The surface covered by this antibody Fv lies on a DUF2513 domain-containing protein from Lactobacillaceae. It spans a polar, largely helical patch bearing positive charges, and a set of strands and a loop in which acidic and aromatic side chains sit together.

Target sequence: MKLNYEALRQVMIEMQNQPLRPKQSTIVNNVVKKGFSRSDAIYSLKQAIDGGLIDGSVEADFSNTYYFDLHDITPAGHQFIDSILEDTYWNKVKKVLKEEGIPITVPSITRTIAKIFL

Starting Fv: VH: EVTLKESGPALVKPTQTLTLTCTFSGFSLTTKDNGVGWIRQPPGKALEWLANIYYADRKHYNPSLKNRLTISKDTSKNQVVLTMTNMDPVDTATYYCARLLMPLLAVWGQGTMVTVSS VL: DIQMTQSPSSLSASVGDRVTITCLASEDIDGYLAWYQQKPGKAPKLLIYAADNLFSGVPSRFSGSGSGTDYTLTISSLQPEDFATYYCQQLDMTPYTFGGGTKVEIK

Modelled complex:
Amino acid sequence: MKLNYEALRQVMIEMQNQPLRPKQSTIVNNVVKKGFSRSDAIYSLKQAIDGGLIDGSVEADFSNTYYFDLHDITPAGHQFIDSILEDTYWNKVKKVLKEEGIPITVPSITRTIAKIFL
Amino acid sequence: EVTLKESGPALVKPTQTLTLTCTFSGFSLTTKDNGVGWIRQPPGKALEWLANIYYADRKHYNPSLKNRLTISKDTSKNQVVLTMTNMDPVDTATYYCARLLMPLLAVWGQGTMVTVSS
Amino acid sequence: DIQMTQSPSSLSASVGDRVTITCLASEDIDGYLAWYQQKPGKAPKLLIYAADNLFSGVPSRFSGSGSGTDYTLTISSLQPEDFATYYCQQLDMTPYTFGGGTKVEIK
């Protein structure tokens, strides 16, 4: 499944808006309320955990229902948010990703942020 | 066939530490998506979740008991060990271990009754 | 913590009856709910996961439904082996709390 980087951005914003140990259902539902599909919200949350932006875990049952245990935003996650919270900063990141044909993953977005904002 | 069996003392005195062992077969804690959970049930009362341990050694504890509980695994012996410190008569219960299909309590052991009294 | 309130706490029913048990969460749990059956002196058995998925080997007379805070277990035609206590459990966040149980008894 392809990562939707706008959904990833919104996932990280929602994590910042919540107290410690937020419910998975709150994060997913709030991202969906912003106009994203549920599958993009879930996949972005999974990729944020696997990519080290969120301290947490994810597991799946036989029906591919995902169970998240969310703790907090990591230091790398906070740096990510700081770099993408303003639309002008985010537009710079997106422009580089598009113009250079960079595959959309958490590591590639993070490297692109580092190149732009050193 | 998945089976689990709880073992440990039937009688514990107040203030002592309870050590329970879950011995299981038919699955391995080296395989992704597997785990073992502990649950207790006081006589005639509802179920209470205690702790989970996952294949990746991630652990979750009931916050009301987390200072008293320690969960560990020995994947070579197919065993999970729960310790509970400072036992009190209110901790009298049947203790179950169960196979997690993350975090679902899919297959349960038969349970072991632990009585805490002077 | 998310509290789970089951109703009724007990019910009496006859073989062949349709039985409905409800579970109310104190907050939205978005379908992260399991149902268990427990017979006296026995360990619980998983019936339903993710609100409406039937676990392997569970008879089709059992079904789950609901969303948000309100969840229901239905037994379409009660059988003699279904007289037991039923528990819900939320799995949205730790601690993974259980409901207080619903005892289904012979009328």
């Amino acid at each position: 499944m392809k990562l939707n980087y706008e959904a990833l951005r919104q996932v990280m914003i929602e994590m910042q808006n919540q107290p410690l140990r937020p419910k998975q259902s709150t994060i997913v539902n709030n991202v969906v309320k912003k106009g994203f599909s549920r599958s993009d919200a879930i996949y972005s949350l999974k990729q944020a955990i696997d990519g080290g932006l969120i301290d947490g875990s994810v597991e799946a049952d036989f029906s591919n229902t995902y169970y998240f245990d969310l703790h907090d935003i990591t230091p790398a996650g906070h740096q990510f948010i700081d770099s993408i919270l303003e639309d002008t900063y985010w537009n710079k990141v997106k422009k580089v990703l598009k113009e250079e044909g960079i595959p959309i993953t958490v590591p590639s977005i993070t490297r692109t942020i580092a190149k732009i904002f050193l | 066939e998945v089976t689990l069996k709880e073992s440990g003392p039937a009688l514990v005195k107040p203030t002592q530490t309870l050590t329970l062992t879950c011995t299981f077969s038919g699955f391995s804690l080296t395989t992704k998506d597997n785990g073992v959970g502990w649950i207790r049930q006081p006589p005639g009362k509802a179920l209470e979740w205690l702790a989970n341990i996952y294949y990746a050694d991630r652990k979750h504890y009931n916050p009301s008991l987390k200072n008293r509980l320690t969960i560990s695994k020995d994947t070579s012996k197919n065993q999970v060990v729960l310790t509970m410190t400072n036992m009190d008569p209110v901790d009298t219960a049947t203790y179950y271990c169960a196979r997690l299909l993350m975090p679902l309590l899919a297959v349960w052991g038969q349970g072991t009754m632990v009585t805490v009294s002077s | 913590d998310i509290q789970m309130t089951q109703s009724p706490s007990s019910l009496s029913a006859s073989v062949g009856d349709r039985v409905t048990i409800t579970c109310l969460a104190s907050e939205d749990i978005d379908g992260y709910l399991a149902w268990y059956q427990q017979k006296p002196g026995k360990a619980p058995k998983l019936l339903i996961y993710a609100a409406d998925n039937l676990f392997s080997g569970v008879p089709s007379r059992f079904s789950g439904s609901g969303s948000g805070t309100d969840y229901t277990l239905t037994i379409s035609s009660l059988q003699p082996e279904d007289f037991a206590t039923y528990y819900c459990q939320q799995l949205d966040m730790t601690p993974y709390t259980f409901g207080g149980g619903t005892k289904v008894e012979i009328k």

All structures and binding effects described here are computed, and none has been measured experimentally. Residues are numbered sequentially along each chain, not by an antibody scheme. Each candidate is compared with the baseline, the best design up to that point.

## Candidate 1: heavy-chain position 104

Heavy-chain L104->G, in CDR-H3, is disfavored by the calculation. The leucine only grazes target D61 and Y67, and the glycine variant cannot be placed reliably. Such light contact hardly explains the result, although glycine may loosen the loop.

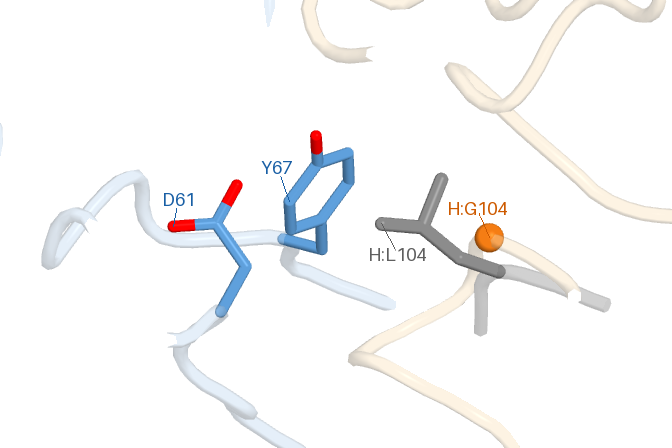
Heavy-chain L104->G with target D61 and Y67, showing the old side chain in gray, the new in orange and target residues in blue. These views use one predicted model apiece and draw its polar contacts as dashes; a bond that most other predictions lack is treated as absent in the text.

## Candidate 2: heavy-chain position 103

With heavy-chain P103->W, computed binding goes down. This CDR-H3 proline rests against target Y67, while tryptophan yields no dependable model. A small, rigid ring probably fits here better than a bulky indole.

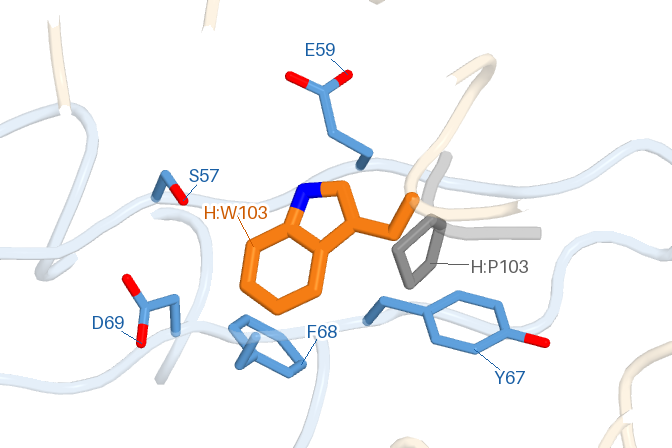
Heavy-chain P103->W with target S57, E59, Y67, F68 and D69.

## Candidate 3: light-chain position 27

Light-chain E27->Q, in CDR-L1, is predicted to be deleterious. The glutamate lies against target K23 and forms a salt bridge with it. Glutamine's placement is uncertain, but because it is similar in size and uncharged, loss of the ion pair is the likely cause.

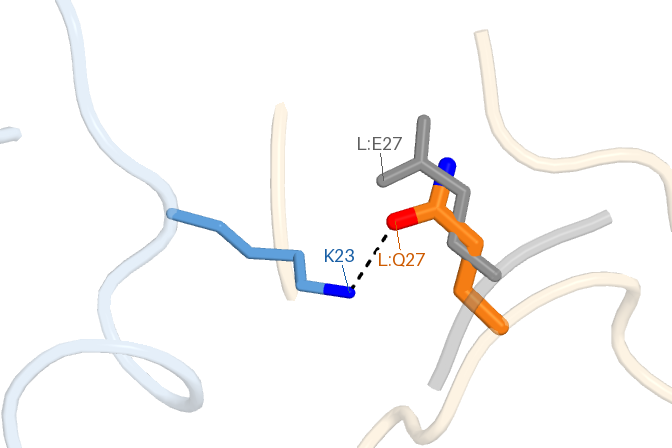
Light-chain E27->Q with target K23.

## Candidate 4: heavy-chain position 33

Heavy-chain D33->Y gives a poorer predicted binder. The CDR-H1 aspartate sits close to target E59, an apparently repulsive pairing. Tyrosine removes that charge, but without a trustworthy structure the reason it fares worse is unclear.

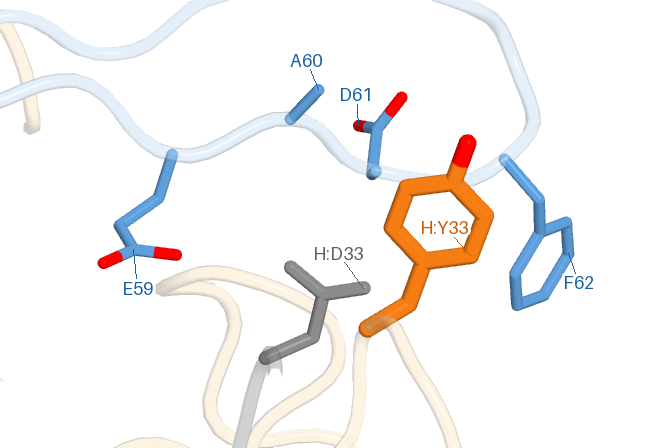
Heavy-chain D33->Y with target E59, A60, D61 and F62.

## Candidate 5: light-chain position 53

Predicted binding is reduced by light-chain N53->S, in CDR-L2. The asparagine merely brushes target S63, and the serine variant has no well-defined binding geometry. The contacts do not account for the loss.

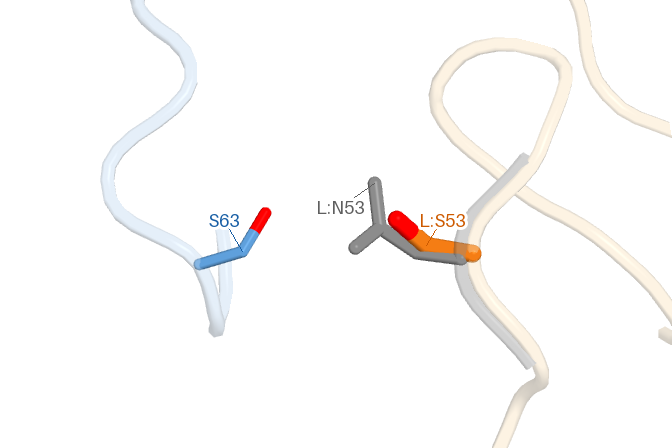
Light-chain N53->S with target S63.

## Candidate 6: light-chain position 93

Light-chain M93->D, in CDR-L3, is favored by the calculation and enters the baseline. Methionine packs against target K23; aspartate keeps that contact and adds a salt bridge to target R21. The neighboring light-chain D92 also gains a salt bridge to target K23. Extra negative charge appears to suit this basic patch.

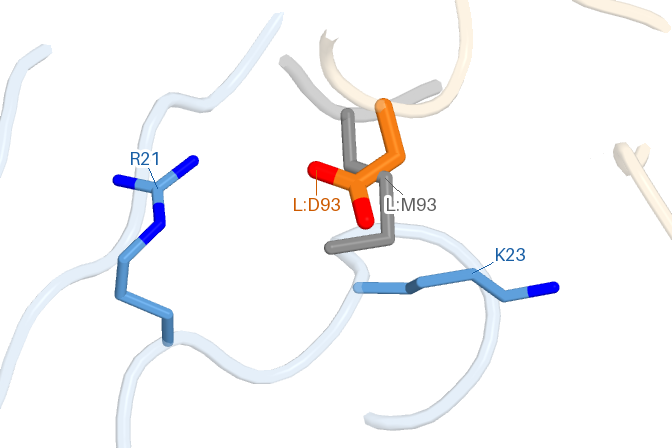
Light-chain M93->D with target R21 and K23.

## Candidate 7: light-chain position 92

Computed binding goes down sharply with light-chain D92->Y. Besides pairing with target K23, this CDR-L3 aspartate hydrogen-bonds to the side chain and backbone of target S25, and through its own backbone to target Q24. The tyrosine variant cannot be modelled with confidence; its ring may be too large for this site.

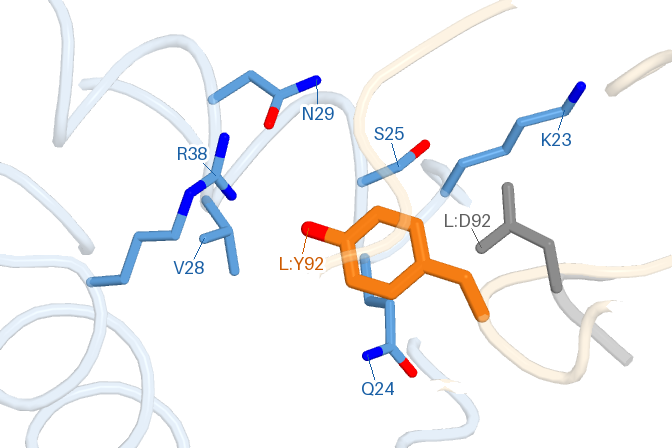
Light-chain D92->Y with target K23, Q24, S25, V28, N29 and R38.

## Candidate 8: light-chain position 92

Light-chain D92->L is predicted to be neutral and is not retained. Leucine trades the aspartate's polar bonds for packing against target Q24 and S25. Nearby, light-chain D28 loses its backbone hydrogen bond to target K23, light-chain D30 loses contact with target S25, and light-chain Y32 shifts some packing from target Q24 to Y66. New packing seems to offset the lost bonds, suggesting that tyrosine's penalty reflects size or shape more than lost charge.

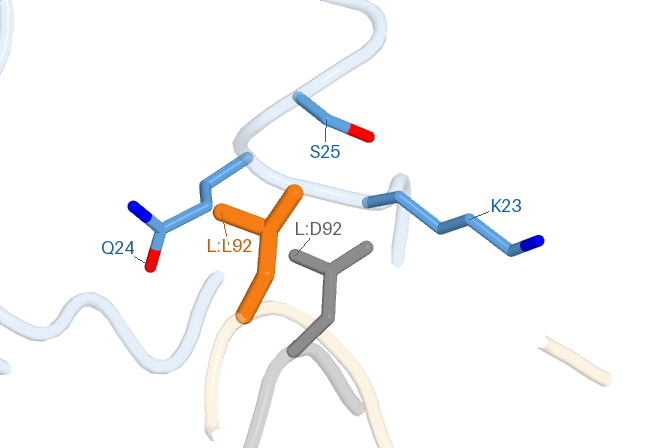
Light-chain D92->L with target K23, Q24 and S25.

## Candidate 9: heavy-chain position 33

The calculation disfavors heavy-chain D33->L. The like-charge pairing disappears, and both the leucine and heavy-chain K32 now lie against target E59. As with tyrosine, removing the charge is not enough, perhaps because a largely nonpolar group is a poor neighbor for a carboxylate.

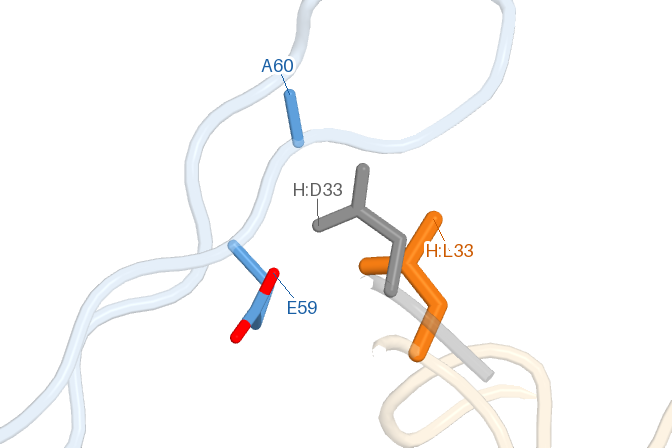
Heavy-chain D33->L with target E59 and A60.

## Candidate 10: heavy-chain position 58

Heavy-chain R58->Y, in CDR-H2, reduces predicted binding. In the baseline, arginine packs against target S57 and forms a salt bridge with target D69, whereas tyrosine scarcely reaches either. These acidic strands probably prefer a flexible, positively charged partner here.

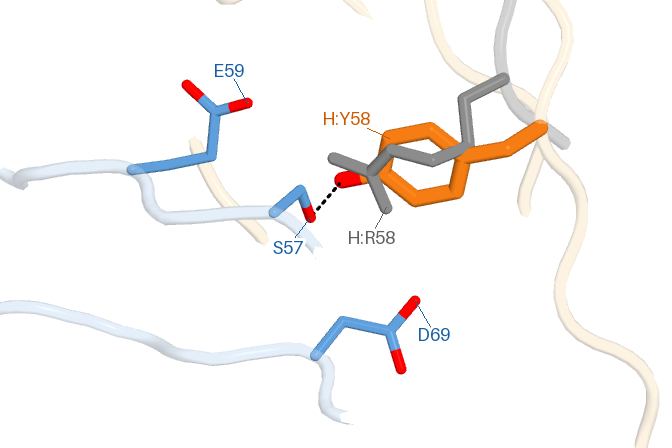
Heavy-chain R58->Y with target S57, E59 and D69.

## Candidate 11: heavy-chain position 102

Heavy-chain M102->G, in CDR-H3, is predicted to be beneficial and is carried forward. Methionine's packing against target E59 gives way to a backbone-to-backbone hydrogen bond with target A60. Heavy-chain D33 also gains packing against that alanine and a hydrogen bond to its backbone. Removing the side chain plausibly lets both loops approach the strand more closely.

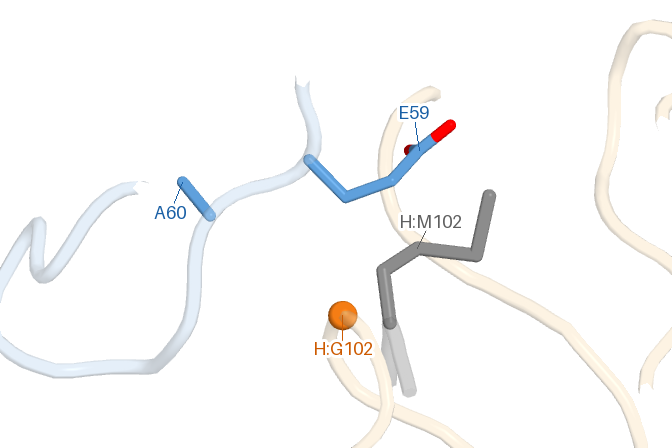
Heavy-chain M102->G with target E59 and A60.

## Candidate 12: heavy-chain position 58

Predicted binding is essentially unchanged by heavy-chain R58->K, so arginine stays. In this baseline, arginine contacts target S57 and pairs with target E59; lysine pairs with target D69 instead. Together with the tyrosine result, this suggests that positive charge matters more than which carboxylate receives it.

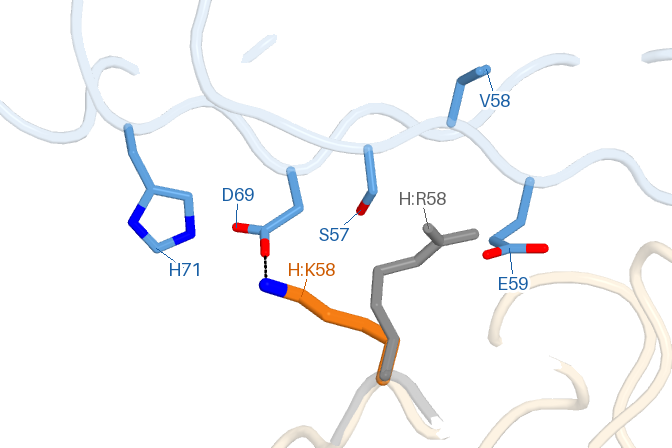
Heavy-chain R58->K with target S57, V58, E59, D69 and H71.

## Candidate 13: heavy-chain position 32

The heavy-chain K32->F variant is a poorer predicted binder. The CDR-H1 lysine lightly touches target V58, while phenylalanine finds no lasting partner. Heavy-chain D33 loses its packing and hydrogen bond with target A60, so the cost may arise indirectly, through a shift in the loop.

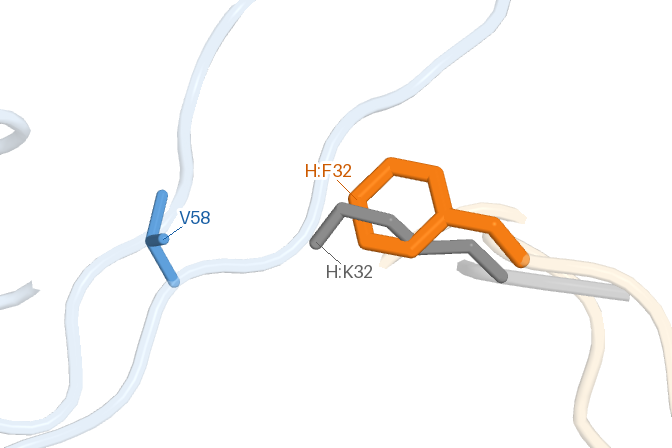
Heavy-chain K32->F with target V58.

## Candidate 14: heavy-chain position 33

Heavy-chain D33->R leaves computed binding about level and is not adopted. Aspartate engages target A60 despite the nearby charge of E59; arginine instead hydrogen-bonds to target N64 and the backbone of target D61. Light-chain Y49 loses its packing against target F62. Given the tyrosine and leucine results, the position seems to prefer a charged, hydrogen-bonding side chain of either sign, although those candidates were built on earlier baselines.

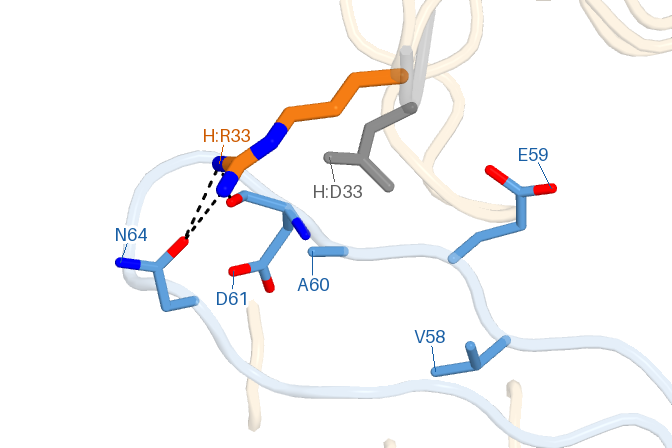
Heavy-chain D33->R with target V58, E59, A60, D61 and N64.

## Candidate 15: light-chain position 31

Light-chain G31->I, in CDR-L1, greatly improves predicted binding and joins the baseline. Glycine makes no persistent target contact, and isoleucine only skims target R38 and T65. Elsewhere, heavy-chain R58 gains a salt bridge to target D69, and light-chain Y49 a hydrogen bond to target S63. The direct contacts are too slight to explain so large an effect; a branched residue may stiffen the loop and help seat the whole Fv.

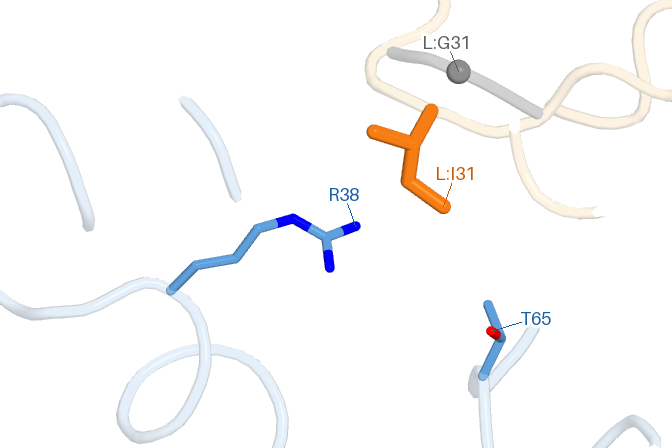
Light-chain G31->I with target R38 and T65.

## Candidate 16: light-chain position 32

Light-chain Y32->N is strongly disfavored by the calculation. This CDR-L1 tyrosine packs against target Q24 and Y67 and hydrogen-bonds to target Q24 and the Y66 backbone. Asparagine retains only marginal contact with Q24 and Y67. Light-chain L91 loses its backbone hydrogen bond to target Q24, light-chain D92 its packing against target K23, and heavy-chain R58 its salt bridge to target D69. A regained salt bridge between light-chain D93 and target R21 does not compensate. The tyrosine appears to anchor the Fv where helix and strands meet.

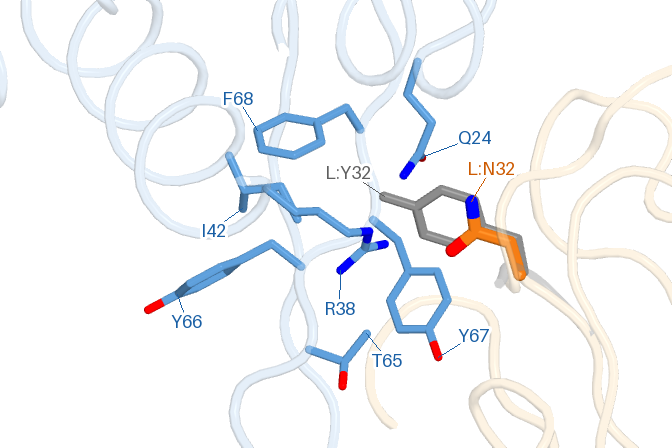
Light-chain Y32->N with target Q24, R38, I42, T65, Y66, Y67 and F68.

## The resulting design

The best design is candidate 15, which carries heavy-chain M102->G and light-chain G31->I/M93->D. It is a far better predicted binder than the starting Fv, and its interface is modelled with confidence.

Final Fv: VH: EVTLKESGPALVKPTQTLTLTCTFSGFSLTTKDNGVGWIRQPPGKALEWLANIYYADRKHYNPSLKNRLTISKDTSKNQVVLTMTNMDPVDTATYYCARLLGPLLAVWGQGTMVTVSS VL: DIQMTQSPSSLSASVGDRVTITCLASEDIDIYLAWYQQKPGKAPKLLIYAADNLFSGVPSRFSGSGSGTDYTLTISSLQPEDFATYYCQQLDDTPYTFGGGTKVEIK

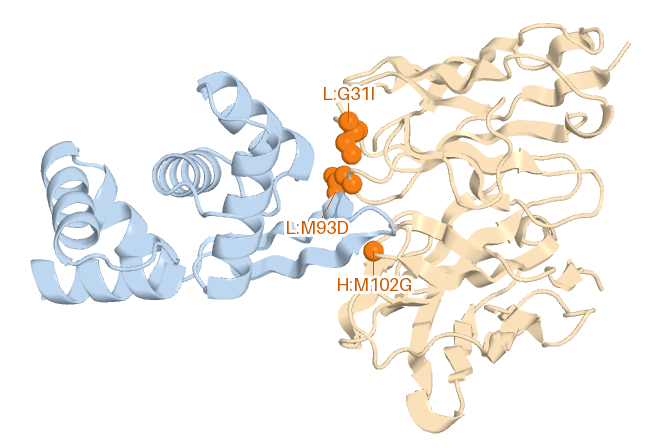
The final complex, with the target in pale blue, the Fv in pale orange and side chains that differ from the start as orange spheres.

At the center of this surface, the predictions favor tyrosine at light-chain 32, which spans target Q24, Y66 and Y67, with isoleucine preferred to glycine at light-chain 31. Around target K23 they favor acidic residues at light-chain 27 and 93, although the latter's salt bridge to target R21 is absent from the final model. Light-chain 92 accepts aspartate or leucine. Light-chain D30 pairs with target R38, and target F62 is covered by heavy-chain L101, L104 and A106 and light-chain Y49 and F55; of these, only L104 is probed by substitution.

Along the target's acidic strands, the predictions favor arginine or lysine at heavy-chain 58, aspartate or arginine at heavy-chain 33, and glycine, proline and leucine at heavy-chain 102 to 104. They argue against the aromatic replacements tried at heavy-chain 32, 33, 58 and 103 and light-chain 92, against leucine at heavy-chain 33, and against shortening light-chain Y32 or N53.